# Tuning a minibinder against a complex I assembly factor

The starting design is a helical minibinder of 74 residues that rests mainly its second and third helices against its target, NADH dehydrogenase [ubiquinone] 1 alpha subcomplex assembly factor 3 from flowering plants (Mesangiospermae).

Target: MGLRGGGAVAGQLPNLIRSLRKEAHPKTRAQQSLPSLRRAFSLYDQINLIDNVPDDQLRFQGYTDTGFKVNGVDYEGSLLCIGNMLMSWAPKKFSDITPDSLSMFQLMRPIPEILILGCGRFIEPVDPEVRRFIRSTGMKLEAVDSRNAISTYNILNEEGRIVAAALLPYGCGVSS

Starting design: DMTFEDLQRMSFEELREFLRELVREMREEAKYQPDKEAFRRLRIYLVRMIIALARMQGVITSEQKAELLREFAQ

The predicted pose of the binder on its target:
């Protein structure tokens, strides 16, 4: 409870980061070059949905046994889609999905309303440990096949809701 | 600028070096910070964020994640 009660921490981090980037004392900026901190802030900006305004709305246009087409681009492998950000995802098959593979959702602000889990070709029972982890983040879980997952994501995202999708390719686990 | 793709392409040792340099930079910067505890919390947050991103993208294993947390999330 207390560790995750980071509402105060989450609320204070943007102000502290802003101070460090824009209103930092001249002395610290004159000695400056904090390259690793700048790189960390670049990553922070990409996951901070409160201050990050997406350039384009993502829309899934198709799927294959090995990947997805998103905004005209073909991607191979598993994908995470968070709001309107897209990244590769490590799990290659349903049994690879663990709390560690979803751990970023503990750090996101605002928390997505729902996580759509694309299970590949067939709906599979979600491991209770994974389900418990997702519940602890505050997200609802919707586990469906990956074809239905991308359709559902498109609908909810186009309605303006903050949704996430964690997607295995449609053909995952079929061929060895 | 660093993207998710840049992070995904790092080896474990490159990620460890990135975290080492981040912690070094922030420990030095802490000397100039009026609220040292808030700044310490920011450092831990950024370290945990980077490690979580790397884990989710498959850059590191579960064991490597635990190792990096022990080393850098202090």
């Amino acid at each position: 409870m207390g560790l995750r009660g980071g509402g105060a921490v989450a609320g204070q981090l943007p102000n502290l980061i802003r101070s460090l980037r824009k209103e930092a004392h001249p002395k610290t900026r004159a000695q400056q070059s904090l390259p690793s901190l700048r790189r960390a802030f670049s990553l922070y900006d990409q996951i901070n949905l409160i201050d990050n305004v997406p350039d384009d709305q993502l829309r899934f246009q198709g799927y294959t046994d090995t990947g997805f087409k998103v905004n005209g681009v073909d991607y191979e492998g598993s994908l995470l889609c968070i709001g309107n950000m897209l990244m590769s995802w490590a799990p290659k098959k349903f049994s690879d999905i663990t709390p560690d593979s979803l751990s970023m959702f503990q750090l996101m602000r605002p928390i997505p309303e729902i996580l759509i889990l694309g299970c590949g070709r067939f709906i599979e029972p979600v491991d209770p440990e994974v389900r418990r982890f997702i519940r602890s983040t505050g997200m609802k879980l919707e586990a469906v096949d990956s074809r239905n997952a991308i359709s559902t994501y498109n609908i909810l995202n186009e309605e303006g809701r903050i949704v996430a999708a964690a997607l295995l390719p449609y053909g995952c686990g079929v061929s060895s | 600028d660093m993207t998710f793709e840049d992070l995904q392409r790092m080896s474990f040792e490159e990620l460890r070096e990135f975290l080492r340099e981040l912690v070094r930079e922030m420990r030095e910067e802490a000397k100039y910070q009026p609220d040292k505890e808030a700044f310490r919390r920011l450092r831990i947050y950024l370290v945990r964020m980077i490690i979580a991103l790397a884990r989710m993208q498959g850059v590191i294993t579960s064991e490597q994640k635990a190792e990096l947390l022990r080393e850098f999330a202090q």

Binder helix 2 lies along target L34 to A40, while helix 3 covers a largely hydrophobic surface that includes target L13, L20, Y44 and I47. The binder's N-terminus sits beside target L43 and Q46.

Every structure and outcome here is computed, and none has been measured. Each candidate is compared with the parent, the best design so far, and all changes are to the binder.

## Candidate 1: Q57M

Q57, in helix 3, only grazes target M87, S88 and A90. What does methionine do here?

Result: The change is predicted to be beneficial and is kept. M57 rests against target L107, binder M56 gains a backbone hydrogen bond with target R109, and binder K65 forms a salt bridge with target D55. A nonpolar side chain probably suits the neighboring leucine better than an amide does.

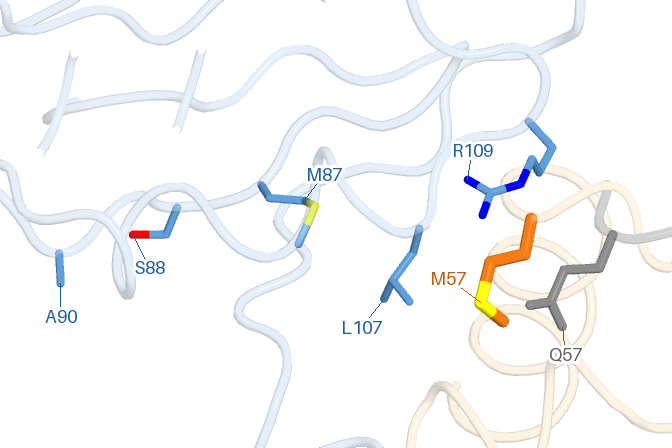
Q57M with target M87, S88, A90, L107 and R109, showing the old side chain in gray, the new in orange and target residues in blue. Dashes in these pictures mark polar contacts in a single prediction; the text follows the consensus of the predictions, so the two can differ.

## Candidate 2: E25K and L46V

E25, in helix 2, lies against target L34 to S36, hydrogen bonding to S36 and the backbone of S36 and L37. L46, in helix 3, touches target A40. How do a reversed charge and a shorter side chain fare?

Result: A large predicted loss, so the parent stays. The candidate cannot be placed reliably on the target. Glutamate likely caps the start of a target helix by accepting hydrogen bonds, which lysine cannot do, though L46V may contribute.

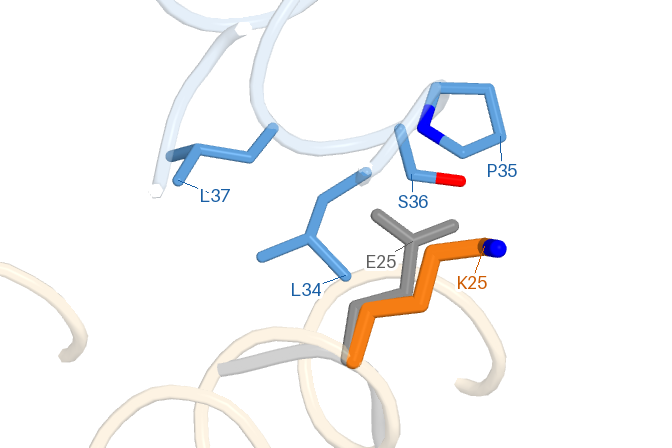
E25K overlaid on the parent's pose, with target L34, P35, S36 and L37.

## Candidate 3: T3S and F4L

T3, in the opening loop, brushes target L43 and Q46. F4, in helix 1, contacts both, plus target I47, M104 and L107. What follows from making each smaller?

Result: The pair comes out ahead in the prediction and is carried forward. S3 stays peripheral. L4 keeps the phenylalanine's partners except target L43 and adds a backbone hydrogen bond to target Q46. Leucine may fit more closely, but neither change is tested alone.

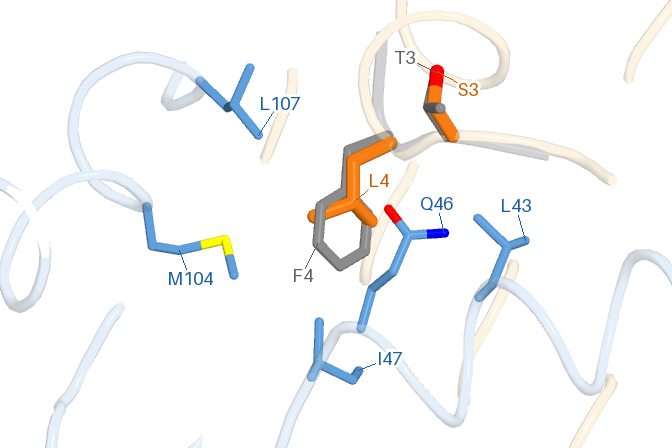
F4L and T3S with target L43, Q46, I47, M104 and L107.

## Candidate 4: F39Y

F39, in helix 3, leans on target L20. Does adding a hydroxyl matter?

Result: It is predicted to be neutral, and the parent stays. Y39 still meets target L20, while binder L46 moves from target A40 to F41. The ring apparently serves equally well either way.

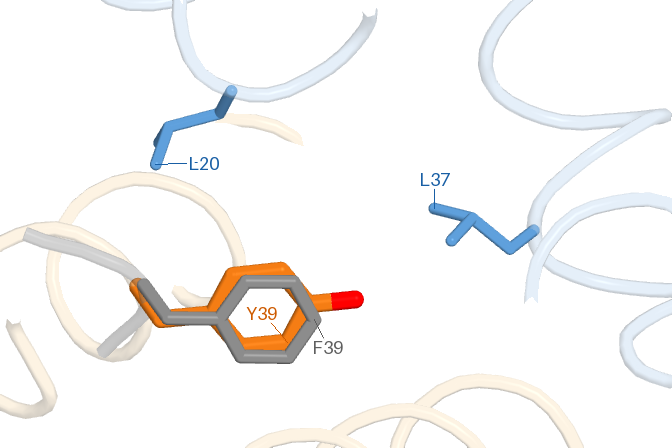
F39Y with target L20 and L37.

## Candidate 5: Y32L and F39Y

Y32, in helix 2, has no lasting target contact, and F39 touches target L20. What if both change?

Result: The calculation favors neither design, so the parent remains. L32 stays off the interface, Y39 meets target L16 and L20, and binder E29 loses target L34. These peripheral differences seem to matter little.

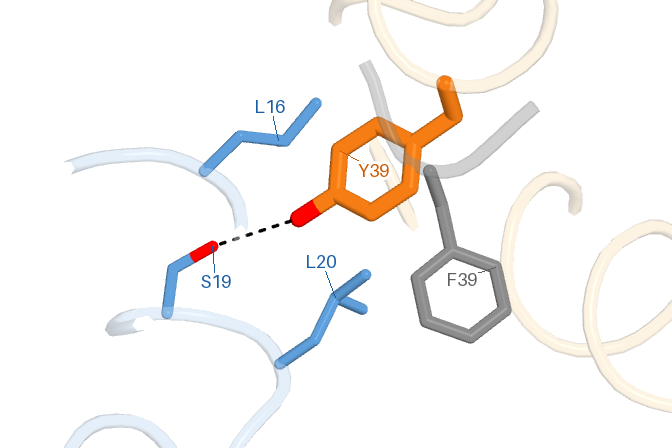
F39Y with target L16, S19 and L20.

## Candidate 6: L4F, R41A and M57Q

L4 contacts target Q46, I47, M104 and L107. M57 also meets target L107, and R41, in helix 3, grazes target V9. How do two reversions and an alanine perform?

Result: They are strongly disfavored by the calculation and dropped. The binder shifts, with F4 and Q57 meeting target M87 and A41 meeting target V9. Binder L7 loses target L43. Undoing the hydrophobic grouping around target L107 is a plausible cause, although R41A cannot be excluded.

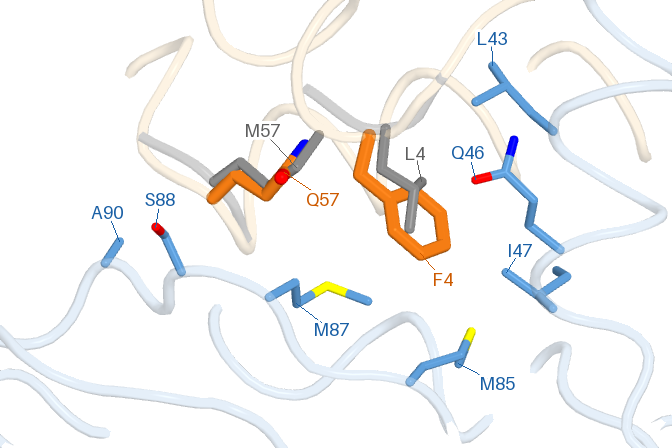
L4F and M57Q, with the parent overlaid on the new pose, beside target L43, Q46, I47, M85 and M87.

## Candidate 7: F39Y, R41G and S62P

F39 touches target L20, R41 skims target V9, and S62, in helix 4, makes no consistent contact. What does this combination do?

Result: It is expected to enhance affinity and becomes the parent. Y39 only brushes target L20 and L37, G41 and P62 have no steady partners, and binder L46 gains target F41. The contacts do not explain the gain, since F39Y alone also brought that F41 contact and was neutral.

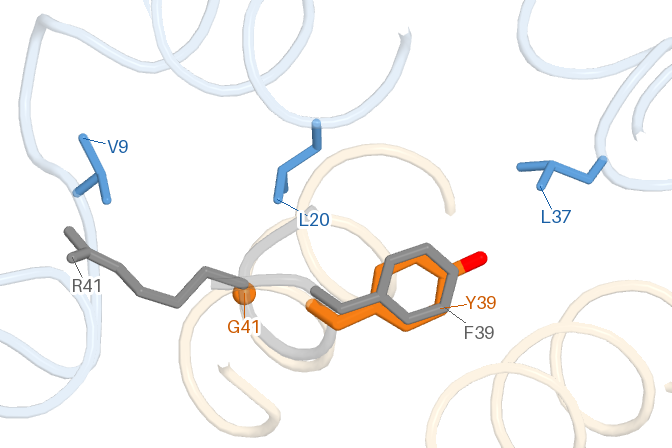
F39Y and R41G with target V9, L20 and L37.

## Candidate 8: E5V, E21T and D35L

E5, in helix 1, lies against target L107. E21, in helix 2, grazes target S36, and loop residue D35 has no regular partner. What happens without these acidic side chains?

Result: The candidate falls far behind in the prediction and is discarded. T21 hydrogen bonds to target S36, but V5 and L35 make no lasting contact. The binder shifts, and its L4 loses target I47, M104 and L107. That lost packing probably outweighs the new hydrogen bonds, though no single change can be blamed.

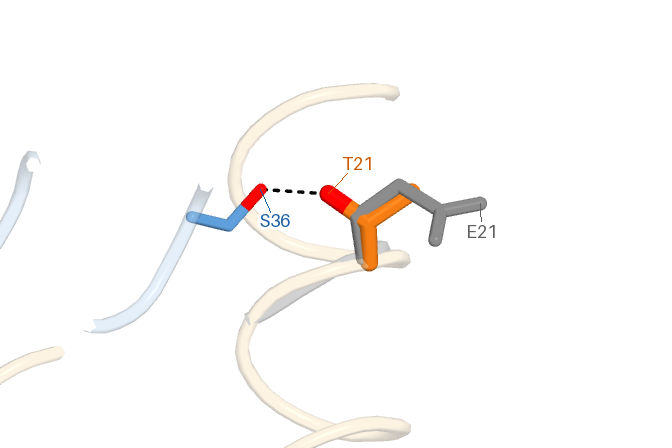
E21T beside target S36, with the parent overlaid on the new pose.

## Candidate 9: L7A

L7, in helix 1, sits against target L43. How does alanine compare?

Result: It is expected to reduce affinity sharply and is not kept. No dependable binding arrangement emerges. A methyl group is probably too short to reach target L43, and may also support the binder's own fold less well.

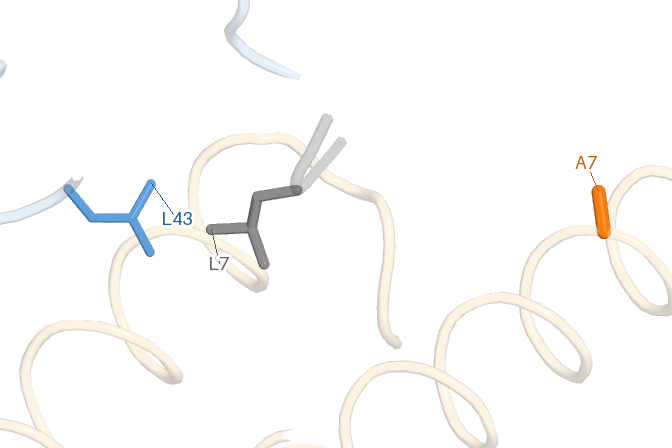
L7A overlaid on the parent's pose, with target L43.

## Candidate 10: M57S

M57 rests against target L107. What does a small polar residue do there?

Result: The predicted loss is large, so methionine stays. S57 only skims target L107 and R109, and binder M56 loses target M85. Together with the glutamine comparison, this suggests that both reach and nonpolar character matter.

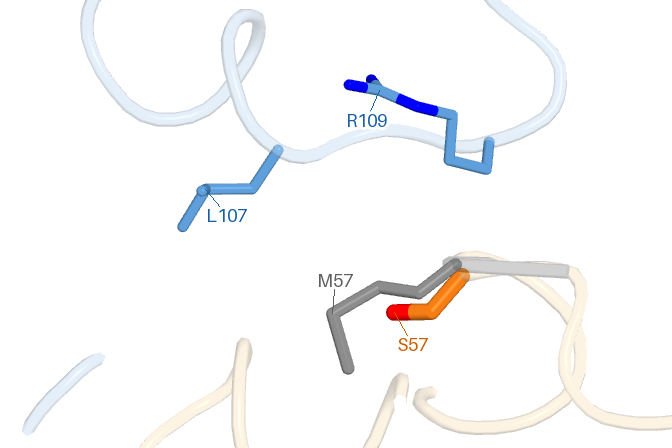
M57S with target L107 and R109.

## Candidate 11: L7Q

Glutamine is close to leucine in size, but polar. How does it fare in place of L7, against target L43?

Result: It is predicted to be strongly deleterious, and leucine stays. Again the binder has no reliable placement. Size alone appears insufficient, perhaps because burying an amide without hydrogen bond partners is costly.

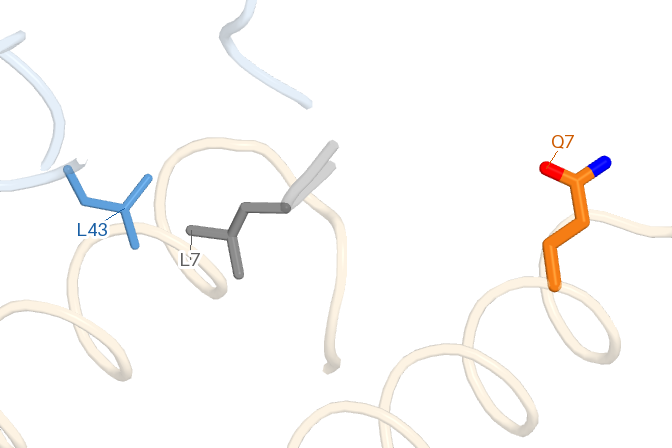
L7Q overlaid on the parent's pose, with target L43.

## Candidate 12: E21L

E21 makes only glancing contact with target S36. Does a hydrophobic replacement make a difference?

Result: The candidate comes out about level in the prediction and is not adopted. L21 remains marginal to target S36, and binder E29 loses target L34. Position 21 seems to contribute little.

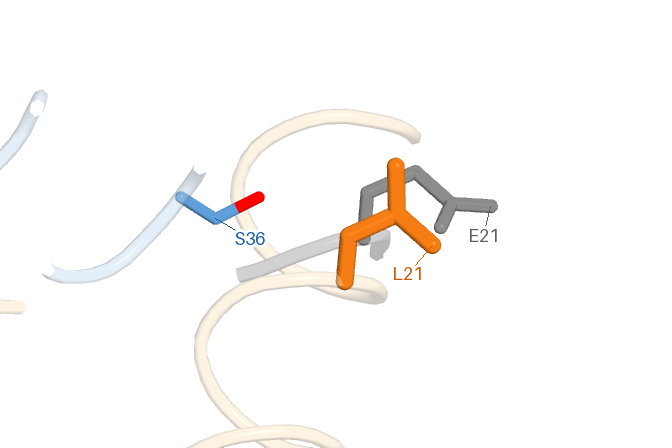
E21L with target S36.

## Candidate 13: L22N, Y45W and A52W

L22, in helix 2, contacts target S36, L37 and A40. In helix 3, Y45 spans target L13, I17, Y44, L49 and N52, while A52 meets target V53 and M85. What do an amide and two tryptophans bring?

Result: A large predicted loss leaves the parent in place. N22 loses target A40, W45 loses target I17 and N52, and W52 trades target V53 for N84. Binder E25 also loses a hydrogen bond to target S36. Added polarity, crowding or both could be responsible.

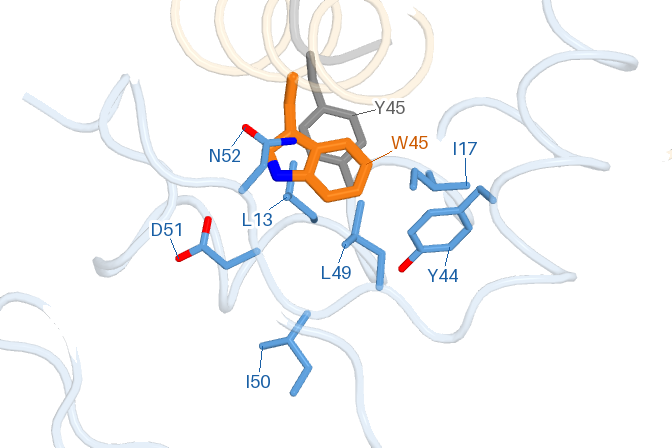
Y45W with target L13, I17, Y44, L49 and N52.

## Candidate 14: Y45V, I50Y and G58W

Y45 reaches across target L13, I17, Y44, L49 and N52. I50, in helix 3, touches target A40, and loop residue G58 shares a backbone hydrogen bond with target R109. How does redistributing bulk play out?

Result: The set is heavily disfavored by the calculation and dropped. V45 retains only target L13 and N52, and W58 meets target P110 in place of the R109 bond. Y50 adds target L43 and a hydrogen bond to the target A40 backbone, apparently too little to compensate. The individual effects cannot be separated.

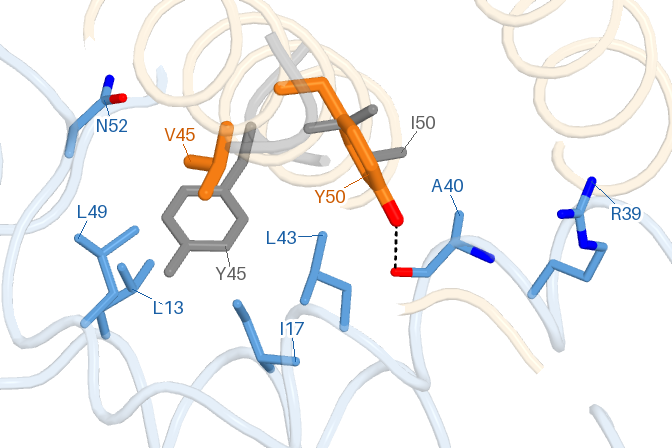
Y45V and I50Y with target L13, I17, A40, L43, L49 and N52.

## Candidate 15: L53Q

L53, in helix 3, nestles against target I47 and M85. What is the effect of glutamine?

Result: It comes out far behind in the prediction, and the parent stands. Q53 keeps target I47 but loses M85. Despite new contacts elsewhere, an amide probably suits this hydrophobic patch poorly.

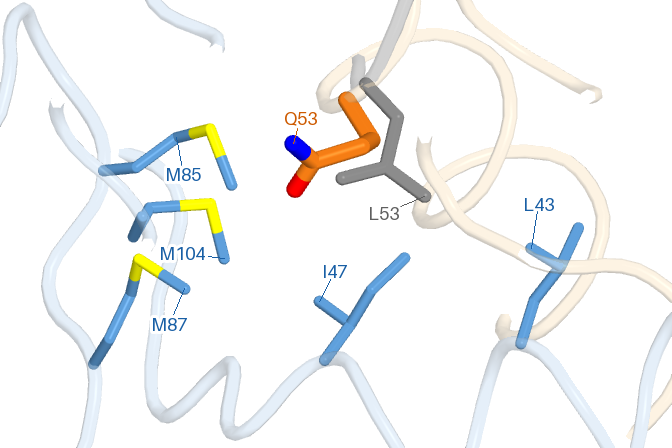
L53Q with target L43, I47, M85, M87 and M104.

## The resulting design

Candidate 7 is the best overall, carrying T3S, F4L, F39Y, R41G, Q57M and S62P. It represents a large predicted gain over the start, with a confidently modelled interface.

Final design: DMSLEDLQRMSFEELREFLRELVREMREEAKYQPDKEAYRGLRIYLVRMIIALARMMGVITPEQKAELLREFAQ

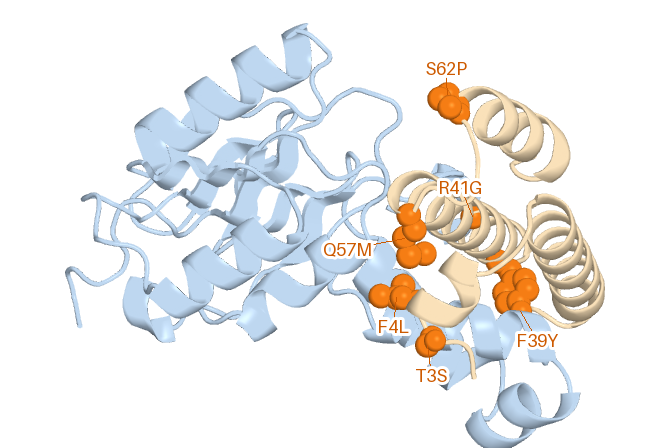
The final complex, with the target pale blue, the binder pale orange and side chains that differ from the start as orange spheres.

## What this target wants

The predictions favor medium to long nonpolar side chains on the target's hydrophobic surface: binder L7 against target L43, L53 against target I47 and M85, and M57 against target L107. Single changes support each of these.

Combined changes suggest, less directly, a preference for leucine at binder positions 4 and 22, a helix-capping glutamate at 25, a broadly contacting tyrosine at 45, a small residue at 52, and glycine at 58 beside the backbone of target R109. Binder positions 21 and 32 tolerate leucine, and 39 accepts phenylalanine or tyrosine.

The predictions disfavor shrinking the hydrophobic anchors or making them polar, and new hydrogen bonds do not appear to make up for the packing that is lost.